Side-chain mutations in a minibinder against UPF0102 protein HD598_000795

An aspartate flanked by leucines, on a helix rich in acidic residues, was the most distinctive feature of the site studied on the Micrococcaceae UPF0102 protein HD598_000795. The starting design was a minibinder of 80 residues. All structures and effects described here were computed, by predicting each complex and assessing its interface, and none was measured.

Target sequence: MGHNQILGADGEELVRDFVEQRGMHVLDRNWRCAQGELDLVAEDVGYLVAIEVKTRSGVGYGHPAEAVNRTKIARLNRLLRAWALEHSRPFSRQRIDVAAVTMKPSAPPSVDYYSGVTL

Starting binder: MTEAERRRALNAELNRLRQIRITLFTIFYTLLYELDQVLKRGPSAKNREMAKILKEMIETVEGMKGTVRGMKEEIRRKLA

Computed backbone of the complex, before any changes:
């Protein structure tokens, strides 16, 4: 497995733990269809949630909500609706969350979590 | 053991494994940083030896990360 694949997998694993500890239930991981992919799909008290996971190594700063453009959020919403239909789980409420994971030398990794990112 | 006690024990074990994994991630990315620093110093017999040690440690820790991930998944299945 290459370094980028390892970094991404490590980040997704941390985010799964992060959201589970906060009461969310992970329903799917790395779901793919013809139109794209979803990193994590979870349930959070009446919400179906797609969680976009952004993982980096080092000390770079940036707010994932500021870096996630309008086109990406719209795409994630469309993909989440497609997931819901494929899995016979229509919800009245959907949500896009973003998790920014930083893997740091000589320090524990950090997770910055942004609930309900809007356009 | 009651079902409530069983579930509490499984969740405690899962949380301990989550803590261990955070330690393994910290070590892994520290080793990657240290390897990068050694490689920047240029070639020498000492630098080659140090890089070899760091690469072996990185591979070992990556294996440990996989083992802990598998243990966590097994616990998740038991809690399902």

The aspartate, target D10, shared its helix with the nonpolar I6, L7 and L14 and the charged E13, R16, D17 and E20. Target residues M103 to P109, mostly a loop, formed the other side of the site. The binder's first helix spanned both regions, while its second presented mainly charged side chains to the target helix. Each candidate was made from, and compared with, the best design so far, termed the template. All mutations were in the binder.

1. F25→Y added a hydroxyl to a first-helix ring that lay against target D10, L14 and M103. Relative to the starting design, the predicted interaction was stronger. The tyrosine packed against target D10, L14 and P109 and hydrogen-bonded to the backbone of D10. This bond may have anchored the ring, although nearby salt bridges also shifted. The candidate became the template.

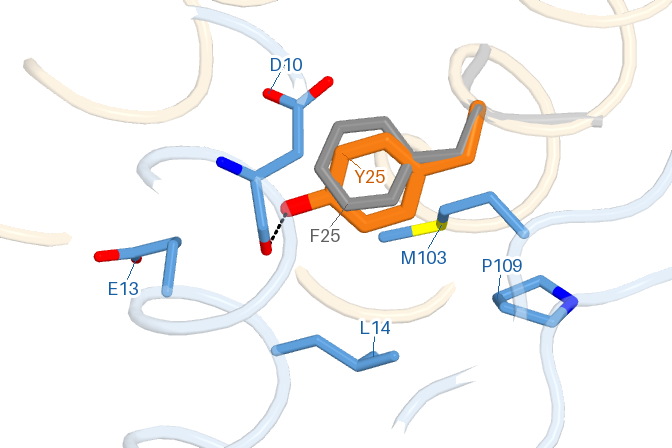
F25→Y, with the old side chain in gray, the new one in orange, and target D10, E13, L14, M103 and P109 in blue. Each close-up shows one of several predicted models, with close polar atoms joined by dashes; the text counts only contacts that most of the models share.

2. F28→L replaced a first-helix ring that rested on target I6. With this mutation, the modelled association seemed to deteriorate. The leucine only grazed target D10 and no longer packed on I6, suggesting that it was too small to cover that nonpolar side chain. F28 was retained.

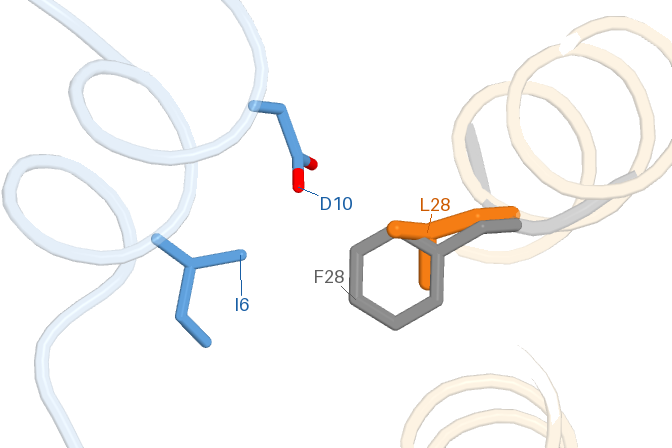
F28→L beside target I6 and D10.

3. R76→E reversed a charge on the second helix, where the arginine formed salt bridges with target E13, D17 and E20 and packed against R16 and E20. Put simply, the candidate was predicted to hold the target less tightly. The glutamate paired with target R16 but lay near the like charge of E20. Pairing with the basic residue probably could not make up for leaving the acidic cluster, and R76 stayed.

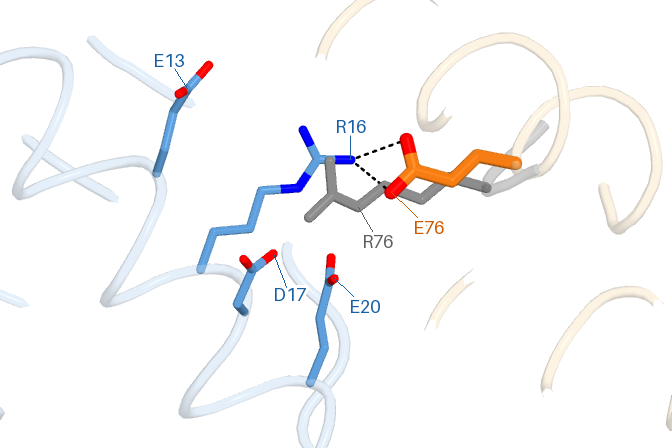
R76→E with target E13, R16, D17 and E20.

4. E62→Q neutralized a second-helix residue that only brushed target I6. Carrying this mutation, the candidate was predicted to be a stronger binder than the template. The glutamine packed against target I6. An uncharged amide was plausibly easier to settle beside a nonpolar side chain, and better suited to an acidic helix. Q62 was carried forward.

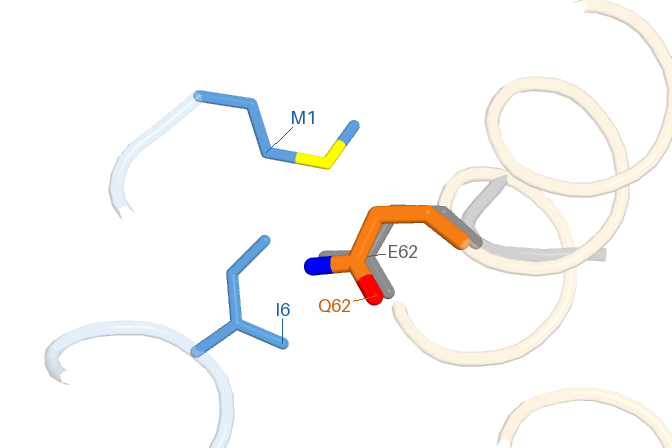
E62→Q near target M1 and I6.

5. K65→L exchanged the second-helix lysine that formed a salt bridge with target D10 for a nonpolar residue. After this mutation, the prediction showed a large loss in affinity. The binder could not be placed reliably on the target, so no new contacts could be assigned. The charge pair may have helped to fix the binder's position, and the template kept K65.

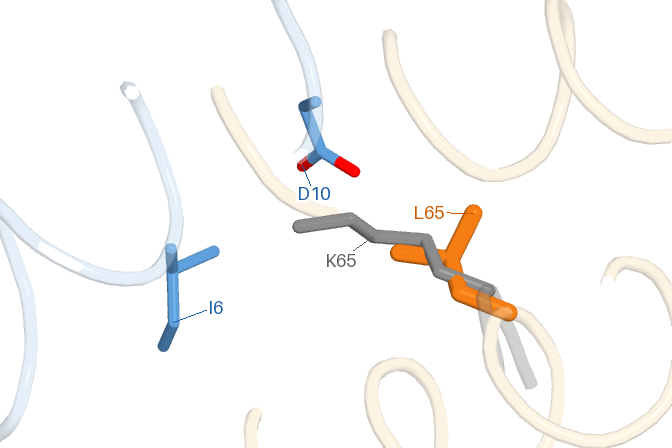
K65→L with target I6 and D10.

6. R76→L put a nonpolar side chain in place of the arginine that bridged target E13, D17 and E20. The computed interface was likely worse than that of the template. The leucine made only marginal contact with target R16 and E20, and this charged surface presumably offered little hydrophobic packing in return for the salt bridges. The mutation was dropped.

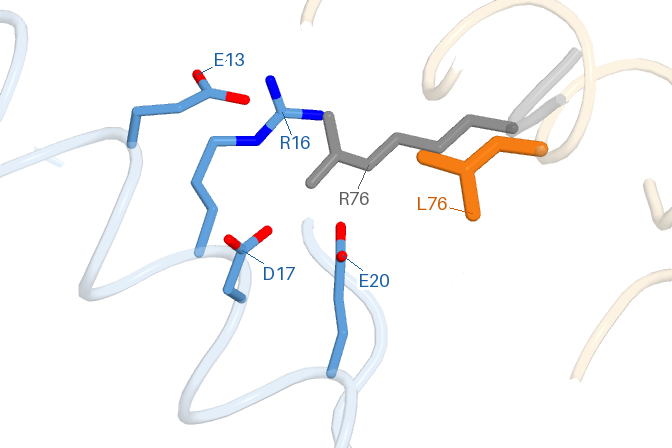
R76→L facing target E13, R16, D17 and E20.

7. L32→I and I58→V were introduced together. L32, on the first helix, lay against target H3, whereas I58, on the second, had no persistent target contact. Relative to the template, the predicted interaction was about equally strong. I32 scarcely reached target H3, V58 remained out of contact, and binder Y33 gained packing on target V59. The changes were apparently minor or offsetting, and neither was kept.

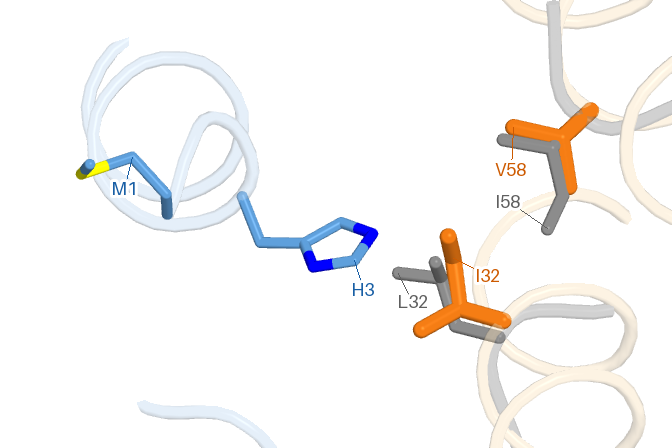
L32→I and I58→V, shown with target M1 and H3.

8. R76→Q substituted a neutral amide for the arginine paired with target E13, D17 and E20. With this mutation, the modelled association seemed to deteriorate sharply. The glutamine offered only a hydrogen bond to target E20, and binder Q62 lost its packing on target I6. Polarity without positive charge appeared insufficient, although the contacts did not explain why glutamine fared worse than glutamate. The template was unchanged.

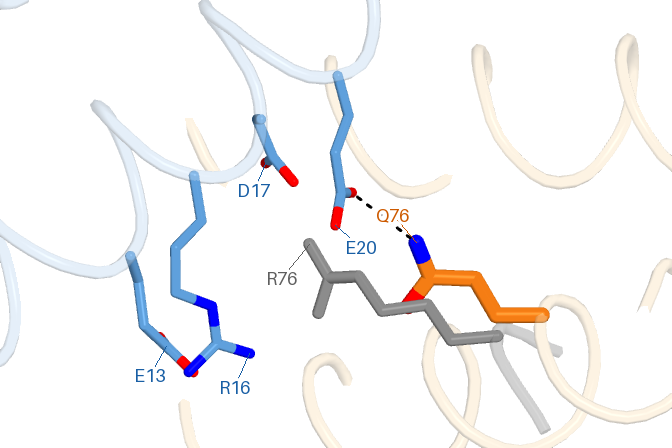
R76→Q alongside target E13, R16, D17 and E20.

9. R76→I placed a branched, nonpolar residue where the arginine reached the same acidic cluster. The candidate was predicted to hold the target much less tightly. The isoleucine just brushed target R16, while binder Y25 and Q62 lost their respective hydrogen bond to target D10 and packing on target I6. Every replacement at position 76 had removed a long, positive side chain, the likeliest common cause of the losses. R76 remained.

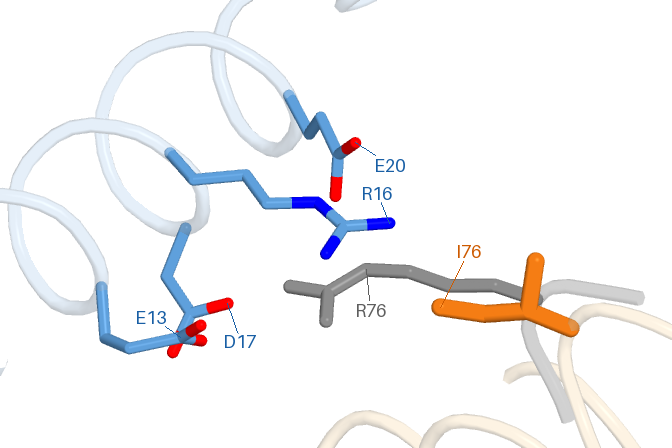
R76→I and target E13, R16, D17 and E20.

10. R8→A and Y25→I both altered the first helix. R8 had no lasting target contact, while Y25 packed against target D10, L14, M103 and P109 and hydrogen-bonded to the D10 backbone. Carrying both mutations, the candidate was predicted to bind more strongly than the template. A8 stayed clear of the target, and I25 touched only target L14 and P109. A compact aliphatic residue may have suited those nonpolar neighbors, and alanine generally favors a helix, but the contributions could not be separated. Both entered the template.

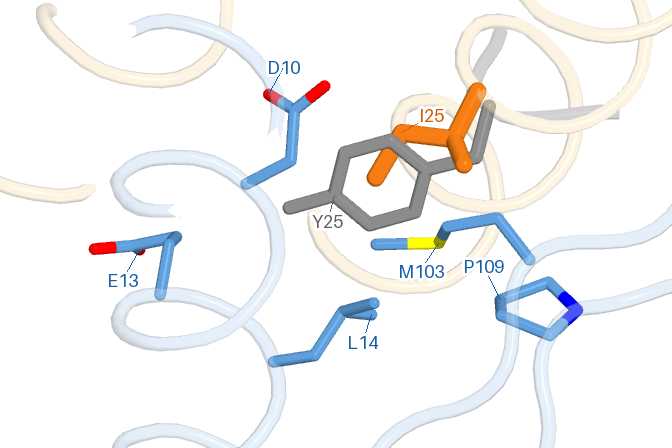
Y25→I among target D10, E13, L14, M103 and P109.

11. E73→D and R76→Q were combined on the second helix. E73 paired with target R16 while lying near the like-charged E13, and R76 bridged target E13, D17 and E20. After these mutations, the prediction showed a loss in affinity. The shorter D73 hardly reached target R16, and Q76 hydrogen-bonded only to target E20. The missing salt bridges were a likely cause, in keeping with R76→Q alone on an earlier template, but the share due to D73 was unknown. Neither was adopted.

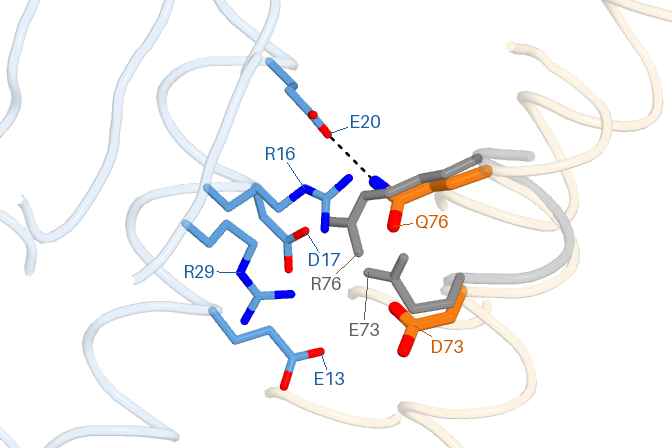
E73→D and R76→Q with target E13, R16, D17, E20 and R29.

12. I25→F restored the original ring where isoleucine touched target L14 and P109, and Q62→N shortened the amide resting on target I6. The computed interface was likely far worse than that of the template. F25 contacted target D10, L14, M103 and P109, whereas N62 largely withdrew from I6. Broader contact at position 25 thus did not ensure a better design. Either a poorer fit of the ring or the shorter reach of asparagine could have been responsible, and both were discarded.

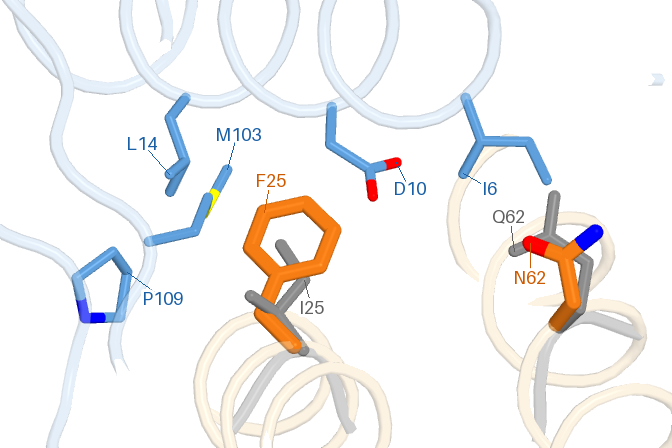
I25→F and Q62→N with target I6, D10, L14, M103 and P109.

13. Y29→A truncated a first-helix tyrosine that packed against target L7, D10 and M103 and hydrogen-bonded to D10. Relative to the template, the predicted interaction was weaker. The alanine made only glancing contact with target K104 and P105, and binder I25 shifted from target P109 to M103. A methyl group probably could not replace a residue that both covered nonpolar surface and satisfied the aspartate. Y29 was retained.

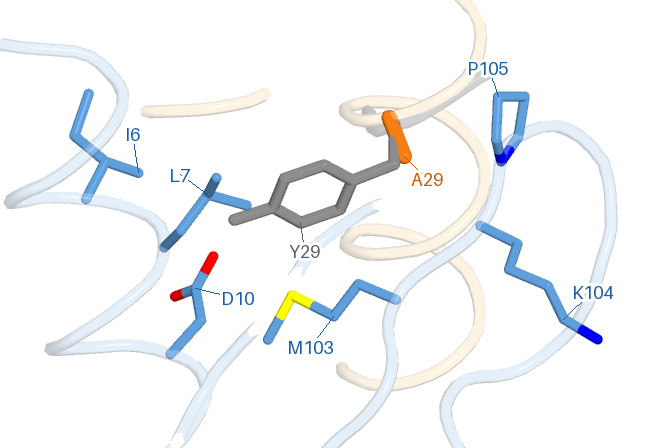
Y29→A with target I6, L7, D10, M103, K104 and P105.

14. F28→Y added a hydroxyl to the ring lying on target I6. With this mutation, the modelled association seemed to hold. The tyrosine preserved the I6 contact that leucine had lost, suggesting that the ring was what mattered. Binder Y29 lost its packing on target D10 with both substitutions, so that shift did not explain their difference. The template kept F28.

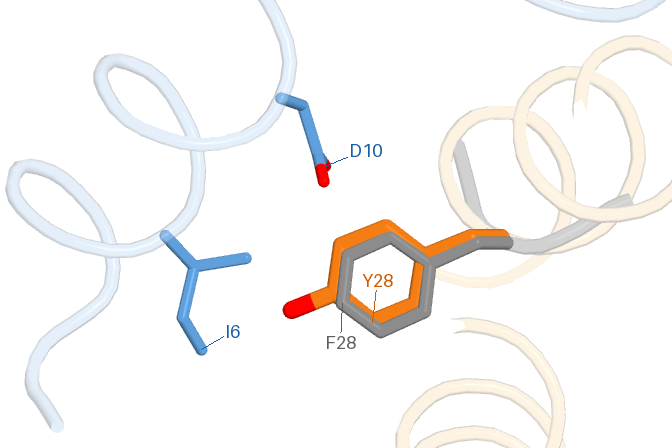
F28→Y next to target I6 and D10.

15. Q62→F and R69→Y introduced aromatic rings on the second helix. Q62 lay against target I6, while R69 packed and paired with target E13 but sat near the positive R16 and R29. The candidate was predicted to hold the target about as tightly as before. F62 still covered target I6, and Y69 packed on target E13 and hydrogen-bonded to R29. That bond and reduced repulsion may have offset the lost salt bridge, although neither mutation was tested alone. Neither was carried forward.

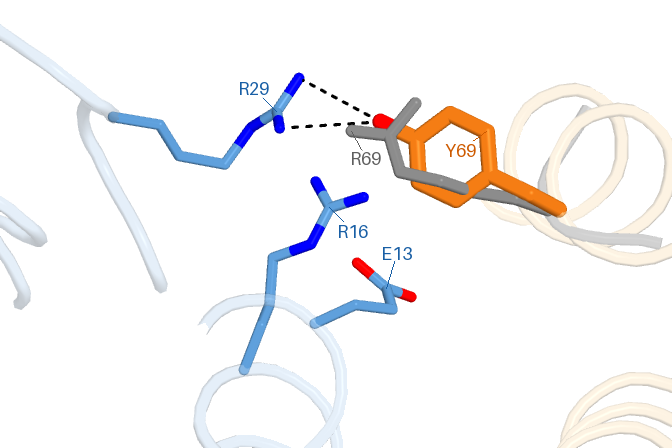
R69→Y with target E13, R16 and R29.

16. R21→G removed a first-helix side chain that formed a salt bridge with target D10. Carrying this mutation, the candidate was predicted to bind much like the template. The glycine had no stable target contact, but binder R69 gained a salt bridge to target D10 and moved away from target R29. This substitution of partners may have compensated. R21 stayed in the template.

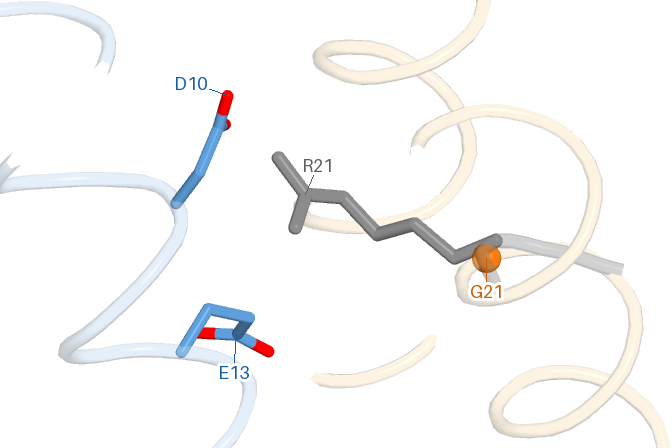
R21→G near target D10 and E13.

17. K72→L replaced a second-helix lysine that bridged target E13 and D17. After this mutation, the prediction showed lower affinity than for the template. The leucine made no sustained target contact, and binder R76 lost its bridge to target E13. Binder R21 moved from target D10 to E13 and D17, apparently without making good the missing charge. K72 was kept.

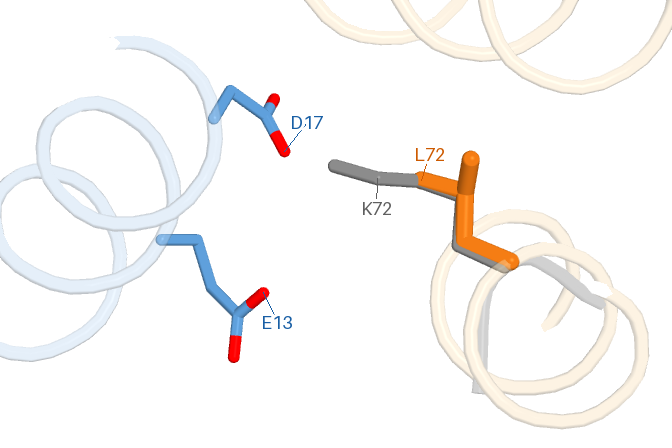
K72→L opposite target E13 and D17.

18. I22→P altered a first-helix residue in only light contact with target L14, P108 and P109. The computed interface was likely far worse than that of the template. The proline packed against target P109, but binder N15 lost its hydrogen bond to target Q21, and binder Y29 its packing on target D10. Proline lacks a backbone amide hydrogen and may have distorted the helix carrying these residues. The mutation was not adopted.

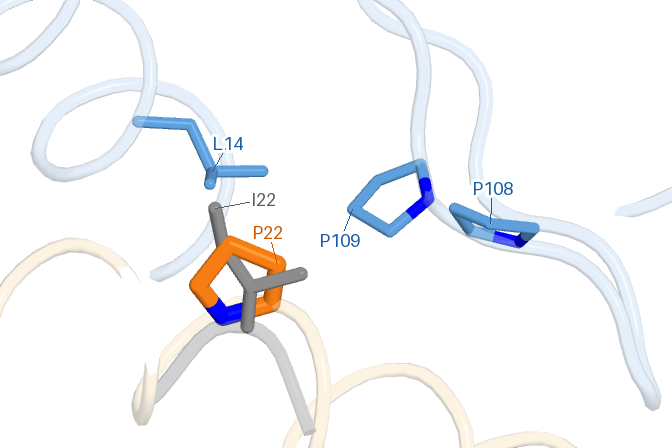
I22→P with target L14, P108 and P109.

The best design overall was candidate 10, which differed from the start by R8→A, F25→I and E62→Q. Its interface was predicted with confidence and ranked far above that of the starting design.

Final binder: MTEAERRAALNAELNRLRQIRITLITIFYTLLYELDQVLKRGPSAKNREMAKILKEMIETVQGMKGTVRGMKEEIRRKLA

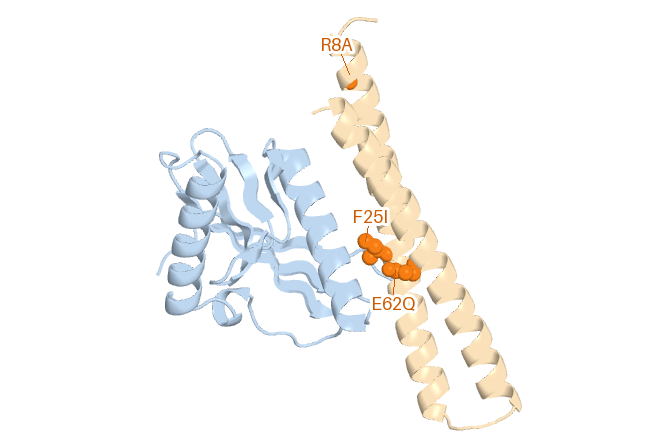
The final complex, with the target in pale blue, the binder in pale orange, and side chains that differ from the start as orange spheres.

Taken together, the predictions favored long, positive side chains along the target's acidic helix: binder K65 against D10, K72 against E13 and D17, and R76 against E13, D17 and E20. Beside these, they favored a tyrosine at binder position 29, covering target L7 and M103 while bonding to D10, and an aromatic ring at position 28 over target I6. A neutral residue long enough to reach I6 suited position 62. Isoleucine at position 25, against target L14 and P109, belonged to the best design, although it arrived together with R8→A. Binder R18, paired with target D17 and E20, and T26, T30 and Y33, along the target loop, completed the interface but were never varied. Binder positions 21, 32, 58 and 69 appeared more tolerant, the last three only in paired mutations. The predictions argued against removing the positive charge at binder positions 65, 72 or 76, shrinking the rings at 28 or 29, and placing proline at 22 within the first helix.